Engineer: The target is dihydrofolate reductase from Cytophagales, or possibly one domain of it: MKISIITARSKNGVIGSNNSLPWKMPSDLRFFKQTTIGHYILVGRKTYETFTVPLPDRPAFVLTTKSDYEPKYKQDKTISILEEGIQKAKEQNENELFIIGGGEIYKQALDKNLITHMYITEIDAIVEGDTFFPDFEESEWKIIRKDDFTAGEKNDYDYSFVFYEKK

The starting design is an 88-residue minibinder: MSEENKKEIREALKKLEKIAEKFFEELNKRLRKGIDDEETEEIMEAYADIAFSMAVLFKLLKGELDLSEEELEEVLRDVKRQIKENYQ

The two are predicted to dock like this:
């Protein structure tokens, strides 16, 4: 089973500010949707609580230490550690589990060496933010695809979709 | 923000939630069948717009978002359009 991070970050590593994105990037939202549809997602409780609607065809494992936490949406389940979500995804015959944030969840997954792939959208901007994608040792990862795009009419910035595989 | 505006926002949120529930079920049905046509994409875009509108309205009710009078009017106009187009 692939265990994948999916995220978008600025040149200075920002992935969020005040529990929101510091940019308007519709093409990245479309890429996220297209890439994750039909798969289980793994998300930290704080990020999950920003959802106002459930994600169609993407049931969530919500990571929290709160033992009595009930997810907002019927399709979603609570987990207490990352490995629990991985095991539950395997039991459902999942072929690719997506870790969608936040920053602490990305860091835990990378520190535990659980990640097989990363989908990183590189936003060609320097922006202010309070949440950052964790540092990782790039020599341990192979770039297997990189697609470069201009902002066009709809996006705030130029961007690249970069796909990493663990060496 | 006025109590009249707060009441209007709460009523709009209830309607947006009902629209979102209908779109969620339709999207799940289509996606589980592998349907990836223009109509499915239009429903997905409308669903995302509703989710964004609900997030803005929740922040307004919590006092976590300051909008100019013009910005608030534009948000409410867009929400009314979404409801008119999709509520039933």
């Amino acid at each position: 089973m692939k265990i994948s991070i999916i995220t978008a970050r600025s040149k200075n590593g920002v992935i969020g500010s005040n529990n929101s994105l510091p940019w308007k990037m519709p093409s990245d939202l479309r890429f996220f949707k297209q890439t994750t549809i039909g798969h289980y997602i793994l998300v930290g409780r704080k990020t999950y609580e920003t959802f106002t609607v459930p994600l169609p065809d993407r049931p969530a494992f919500v990571l929290t230490t709160k033992s009595d936490y009930e997810p907002k949406y019927k399709q979603d389940k609570t987990i207490s550690i990352l490995e629990e979500g991985i095991q539950k995804a395997k039991e459902q015959n999942e072929n690719e589990l997506f870790i969608i944030g936040g920053g602490e969840i990305y860091k835990q997954a990378l520190d535990k060496n659980l990640i097989t792939h990363m989908y990183i959208t590189e936003i060609d901007a320097i922006v202010e933010g309070d949440t950052f994608f964790p540092d990782f040792e790039e020599s341990e990862w192979k770039i297997i695809r990189k697609d470069d795009f201009t902002a066009g009419e709809k996006n705030d910035y130029d961007y690249s979709f970069v796909f990493y595989e663990k060496k | 923000m006025s109590e009249e505006n707060k009441k209007e926002i709460r009523e709009a949120l209830k309607k947006l939630e009902k629209i979102a529930e209908k779109f969620f079920e339709e999207l799940n049905k289509r996606l589980r069948k592998g349907i990836d046509d223009e109509e499915t994409e239009e429903i997905m875009e409308a669903y995302a717009d509703i989710a964004f509108s609900m997030a803005v309205l929740f922040k307004l009710l919590k006092g976590e978002l300051d909008l100019s009078e013009e910005e608030l009017e534009e948000v409410l106009r867009d929400v009314k359009r979404q409801i008119k187009e999709n509520y039933q």

Where do they meet?

Analyst: The site includes target helix residues L29, R30, K33 and Q34, and loop residues N18, I37, T52 through R58, and Q75. The binder approaches it with helices 1 and 2. These structures and binding effects may be plausible, but all are predicted and none measured. Each candidate is compared with the reference, meaning the best design so far.

Engineer: Binder L31, in helix 1, packs against target I37, P56 and D57. What does L31Q do?

Analyst: It ranks worse. Glutamine keeps I37 and hydrogen-bonds to D57, but loses P56. The polar bond probably fails to repay the lost nonpolar packing.

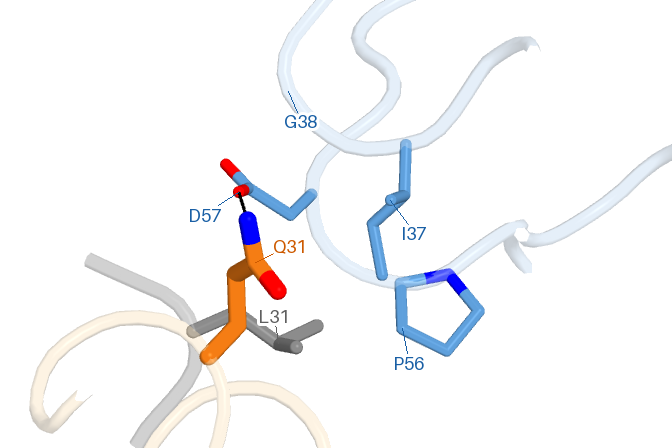
L31Q beside target I37, P56 and D57, with the old side chain gray, the new one orange and target residues blue. Here and below, any dashes link polar atoms that lie close in one sampled model; the text counts only contacts that most of the models share.

Engineer: Its neighbor R32 only grazes target D57. How about R32L?

Analyst: That is computed to be strongly unfavorable, and no reliable binding mode emerges. Arginine's charge may complement D57 from a distance, but so light a contact hardly explains the size of the drop.

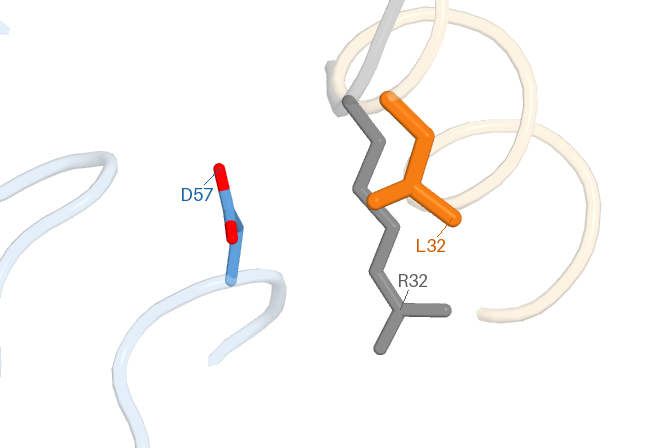
R32L next to target D57.

Engineer: F24, also in helix 1, rests on target P54, P56 and Q75. What happens with F24M?

Analyst: The candidate ranks far lower. Methionine keeps both prolines and trades Q75 for L55, while binder M44 gains target P56. A flat aromatic ring likely suits the proline rings better than a flexible chain does.

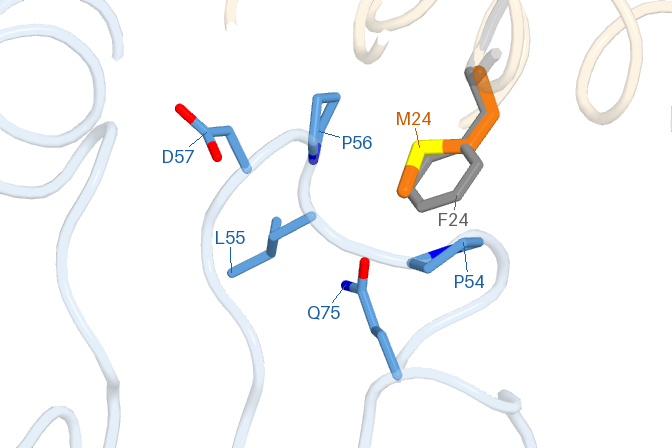
F24M with target P54, L55, P56 and Q75.

Engineer: Take L31K+E41V+M54L+K59T. L31 lies on target I37, P56 and D57. In helix 2, E41 forms a salt bridge with target K33, M54 packs on T52, and K59 brushes S20.

Analyst: This is expected to be a much weaker binder, and its placement is uncertain. Putting charge on a nonpolar patch and removing a salt bridge could both hurt, but the changes cannot be judged separately.

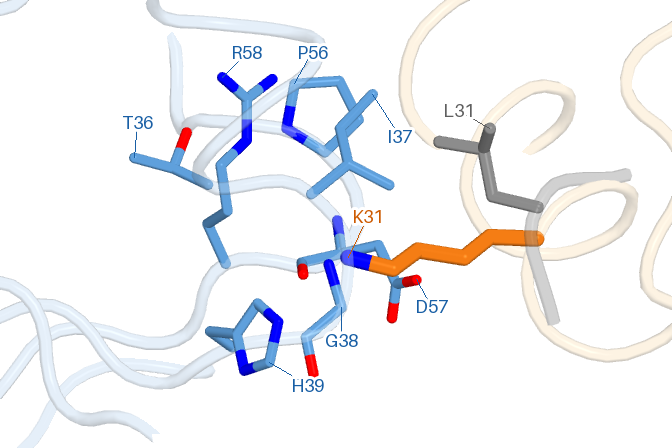
L31K near target I37, P56 and D57, with the candidate laid onto the reference pose.

Engineer: And R32H+E41Q+A51V+F58I? R32 skims target D57 and E41 pairs with K33. In helix 2, A51 packs on target V53 and makes a backbone hydrogen bond to T52, which F58 also touches.

Analyst: It ranks much worse, with no convincing pose. Valine might crowd the close backbone approach, though the lost charges or aromatic ring could matter as much.

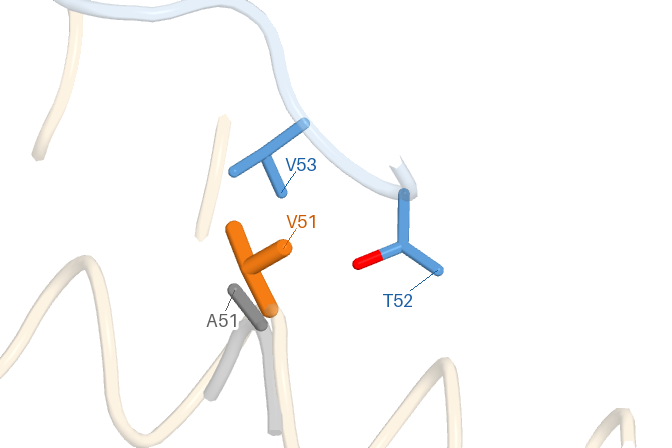
A51V by target T52 and V53, with the candidate overlaid on the reference pose.

Engineer: What about L31Y, replacing the leucine on target I37, P56 and D57?

Analyst: The change is computed to be favorable, so it enters the reference. Tyrosine keeps the same partners, and its ring plausibly covers them more fully while offering a polar tip. Nearby, binder D36 takes over from E41 in the salt bridge to target K33, and binder M44 gains target P56. Those shifts may contribute too.

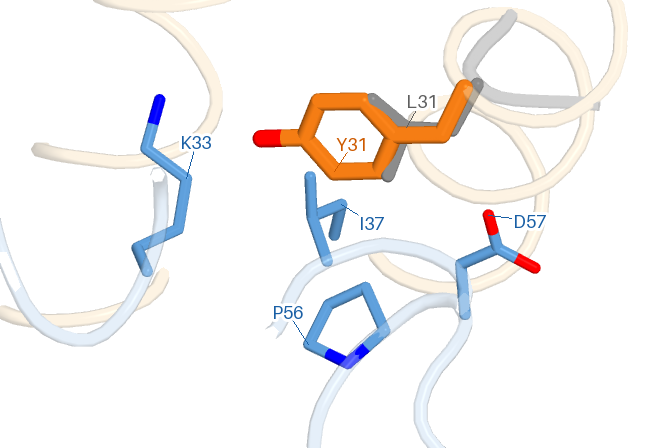
L31Y among target K33, I37, P56 and D57.

Engineer: From that reference, consider F24H+Y31G+D36Y+E41A. F24 and Y31 flank target P56, loop residue D36 pairs with K33, and E41 now only brushes R30, K33 and Q34.

Analyst: The candidate ranks far lower and has no dependable pose. It removes one packing ring, makes another more polar and deletes both acids near K33. Glycine may also loosen the helix, so there are several possible causes.

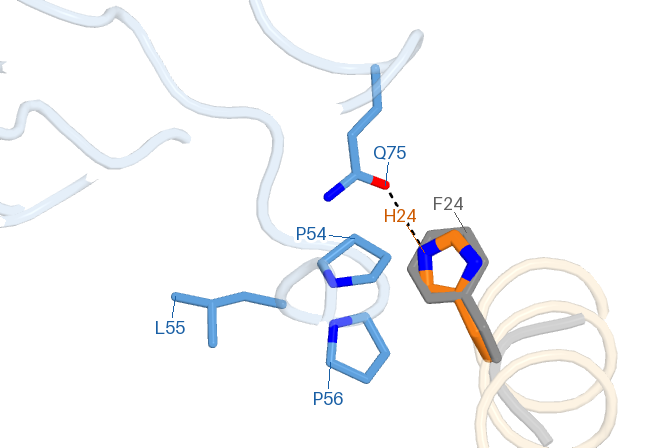
F24H beside target P54, L55, P56 and Q75.

Engineer: E45, in helix 2, has no steady contact with the target. Does E45D matter?

Analyst: It ranks about the same, and the reference stays. Aspartate just reaches target R30. Keeping the charge at a peripheral position apparently alters little.

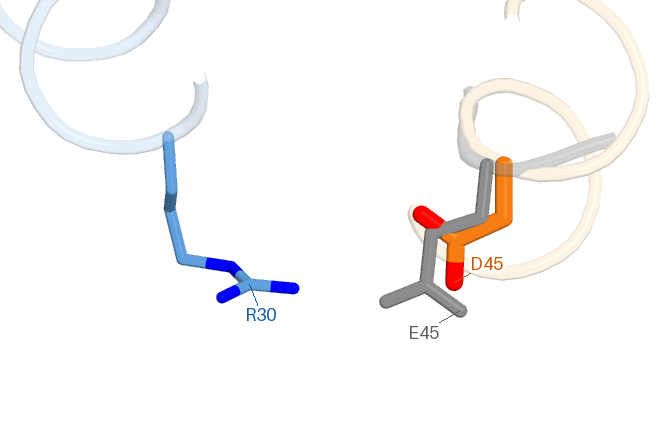
E45D near target R30.

Engineer: How does L27V+R32Q+E41L+Y47L fare? L27 in helix 1 packs on target P56, while R32 and E41 make glancing contacts. Y47 in helix 2 packs on target V53 and P56 and hydrogen-bonds to the P54 backbone.

Analyst: A much weaker binder is expected, with no clear docking position. Leucine cannot supply tyrosine's hydrogen bond, and valine shortens the reach toward P56. Either could contribute, but neither change appears alone.

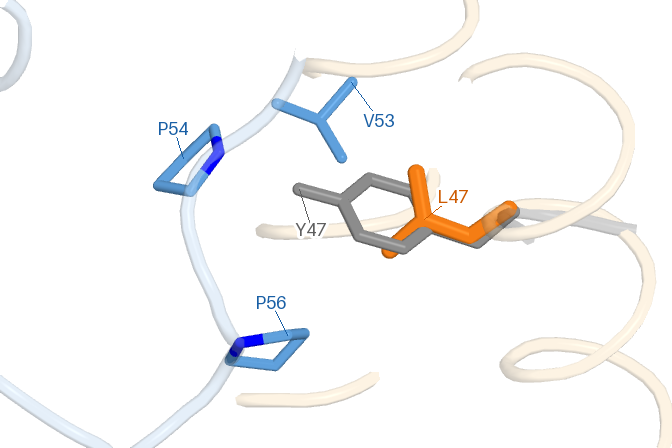
Y47L at target V53, P54 and P56, with the candidate placed on the reference pose.

Engineer: Binder D37 sits in the loop between helices 1 and 2, without a lasting target contact. What does D37P do?

Analyst: It ranks far worse. The proline packs on target I37, but the salt bridge from binder D36 to target K33 disappears. Proline restricts the backbone and may reshape the loop at a cost that the new contact cannot cover.

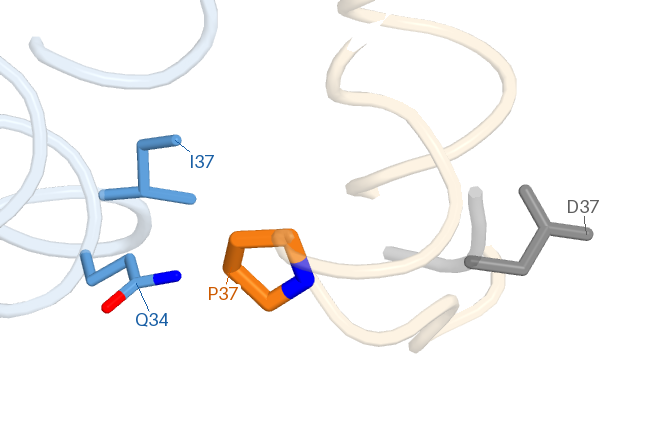
D37P near target Q34 and I37, with the old binder laid onto the new pose.

Engineer: Next is F24I+Y31W+E41Q+A55Q. F24 and Y31 pack on either side of target P56, E41 lightly touches the target helix, and A55 in helix 2 grazes T52.

Analyst: The set is computed to be highly unfavorable, and the pose is unresolved. Losing the F24 ring fits the earlier methionine result, but larger side chains at 31 and 55 might also interfere.

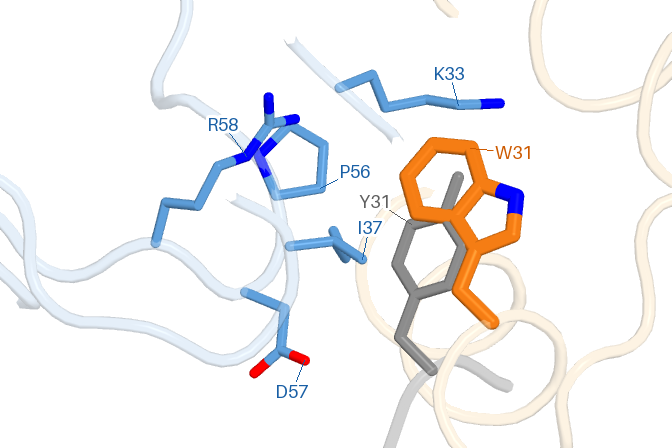
Y31W with target K33, I37, P56, D57 and R58.

Engineer: And Y31L+D36F+A51T+F58K? Y31 covers target I37, P56 and D57, D36 pairs with K33, A51 meets T52 and V53, and F58 leans on T52.

Analyst: That ranks much lower, without a trustworthy pose. Leucine at 31 already trails tyrosine, yet the starting design docks with it. The lost acid, the branched residue at 51 or the charge at 58 therefore probably adds to the damage.

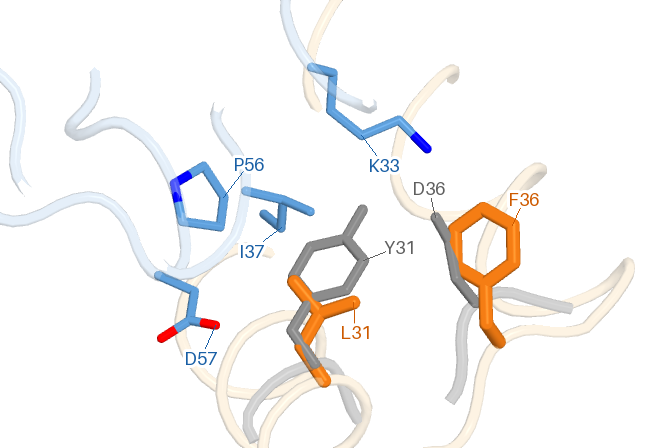
Y31L+D36F near target K33, I37, P56 and D57, with the candidate superposed on the reference pose.

Engineer: Consider N28Q+E41W+M44D+E45D. N28 in helix 1 hydrogen-bonds to the backbone of target D57. E41 brushes R30, K33 and Q34, M44 packs on P56, and E45 has no steady partner.

Analyst: This is expected to be a stronger binder, and it becomes the reference. Q28 keeps the backbone bond, and W41 packs on target R30, K33 and Q34. D44 packs against K33 and forms a salt bridge with it, replacing the one from binder D36, while D45 barely reaches that lysine.

Long polar side chains have nonpolar stems, so tryptophan may lie across them while aspartate meets the lysine's charge. Credit belongs to the set, although E45D alone makes little difference.

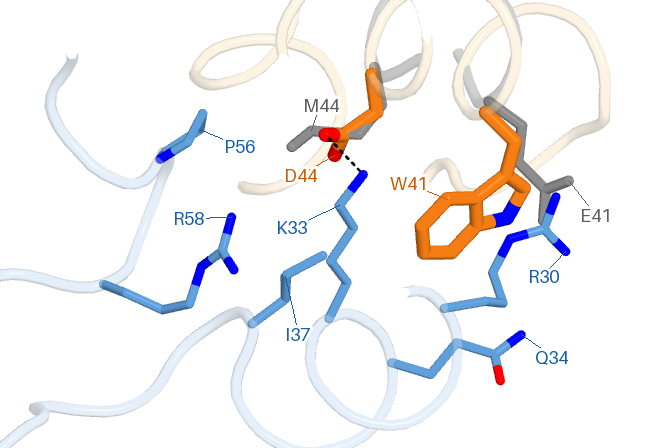
E41W+M44D facing target R30, K33, Q34 and I37.

Engineer: On that background, what about F24W+L27I+M54Q+A55F? F24 contacts target P54, P56 and Q75, and L27 contacts P56. M54 packs on T52, which A55 just touches.

Analyst: It ranks far worse, and no credible binding mode remains. Extra bulk at 24 and 55 may keep the helices from seating, although the other changes also alter packing residues.

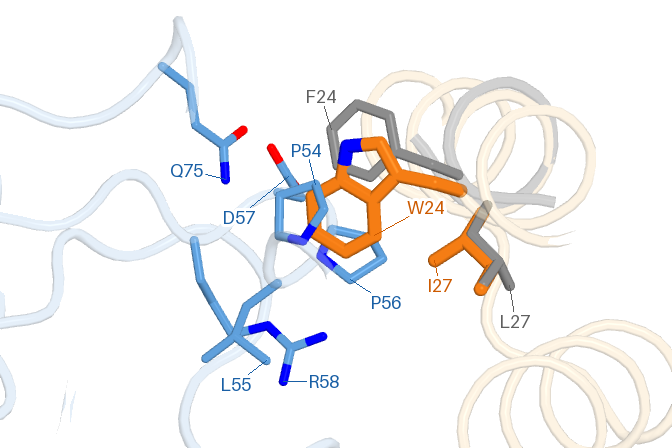
F24W+L27I along target P54 through R58 and Q75, with the candidate laid onto the reference pose.

Engineer: A51 has its backbone bond to target T52 and packs on V53. What does A51R do alone?

Analyst: The change is computed to be very unfavorable. Both interactions survive, so the contacts do not explain it. A long, charged side chain may be hard to accommodate so close to the target loop.

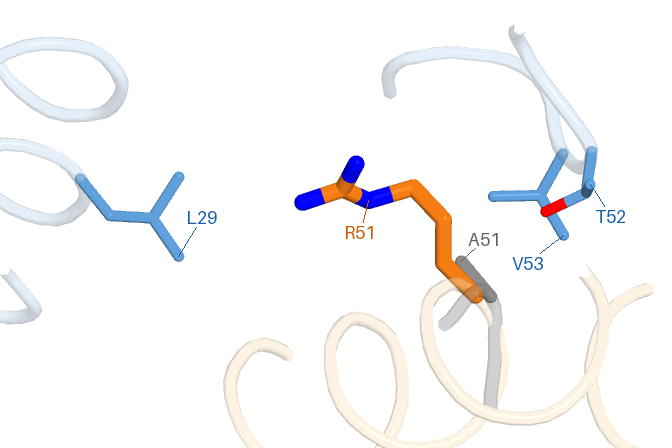
A51R beside target L29, T52 and V53.

Engineer: How about Q28S+W41E+A51T+A55V? Q28 bonds to the backbone of target D57, W41 covers R30, K33 and Q34, A51 holds T52 and V53, and A55 skims T52.

Analyst: It ranks far lower. S28 only brushes target P56 and D57, and T51 keeps V53 but loses the backbone bond to T52. E41 forms a salt bridge with target R30, binder F24 gains target L55, and V55 still barely meets T52. The gains seem too small to offset the lost hydrogen bonds and tryptophan packing.

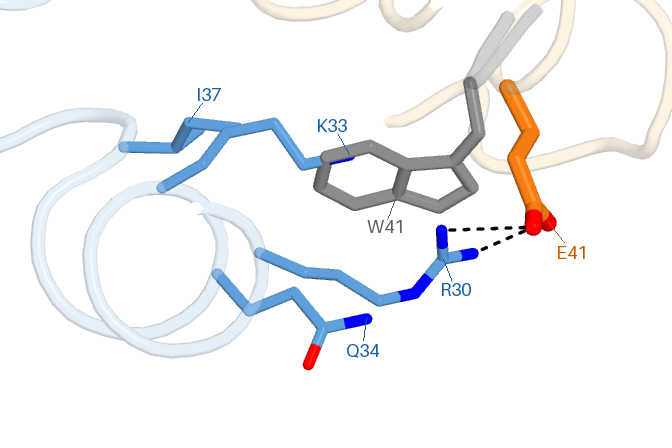
W41E with target R30, K33, Q34 and I37.

Engineer: Which design is best overall?

Analyst: The one carrying N28Q+L31Y+E41W+M44D+E45D. It ranks far higher than the start, and its interface is predicted with confidence.

Its sequence is: MSEENKKEIREALKKLEKIAEKFFEELQKRYRKGIDDEETWEIDDAYADIAFSMAVLFKLLKGELDLSEEELEEVLRDVKRQIKENYQ

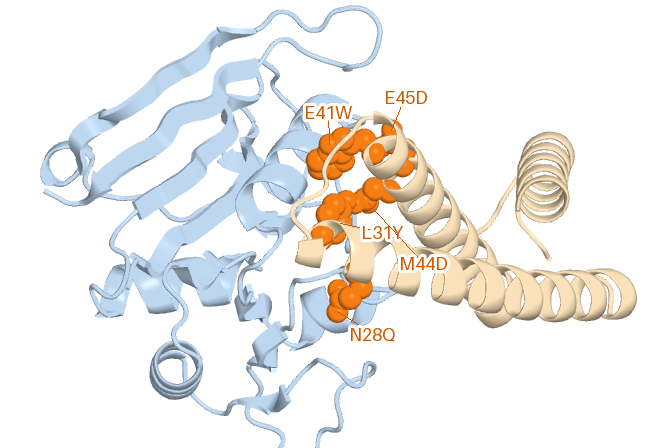
The final complex, with the target pale blue, the binder pale orange and side chains that differ from the start as orange spheres.

Engineer: So what does this target want from a binder?

Analyst: The predictions favor aromatic and nonpolar packing around target P56, supplied by binder F24, L27, Y31 and Y47. Single changes support phenylalanine over methionine at 24, and tyrosine over leucine or glutamine at 31. The best design also hydrogen-bonds to the target loop's backbone through Q28 and Y47. A small residue at 51 appears to suit the close approach to target T52 and V53, with binder M54 and F58 packing alongside.

At the target helix, the favored combination is a broad aromatic at binder 41 and an acid at 44 facing target K33, though their separate contributions are unknown. Position 45 accepts either acid.

The predictions argue against arginine at 51, proline at binder 37 and swapping R32 for leucine. They also discourage replacing several packing residues at once, or giving up existing packing for a new hydrogen bond or salt bridge.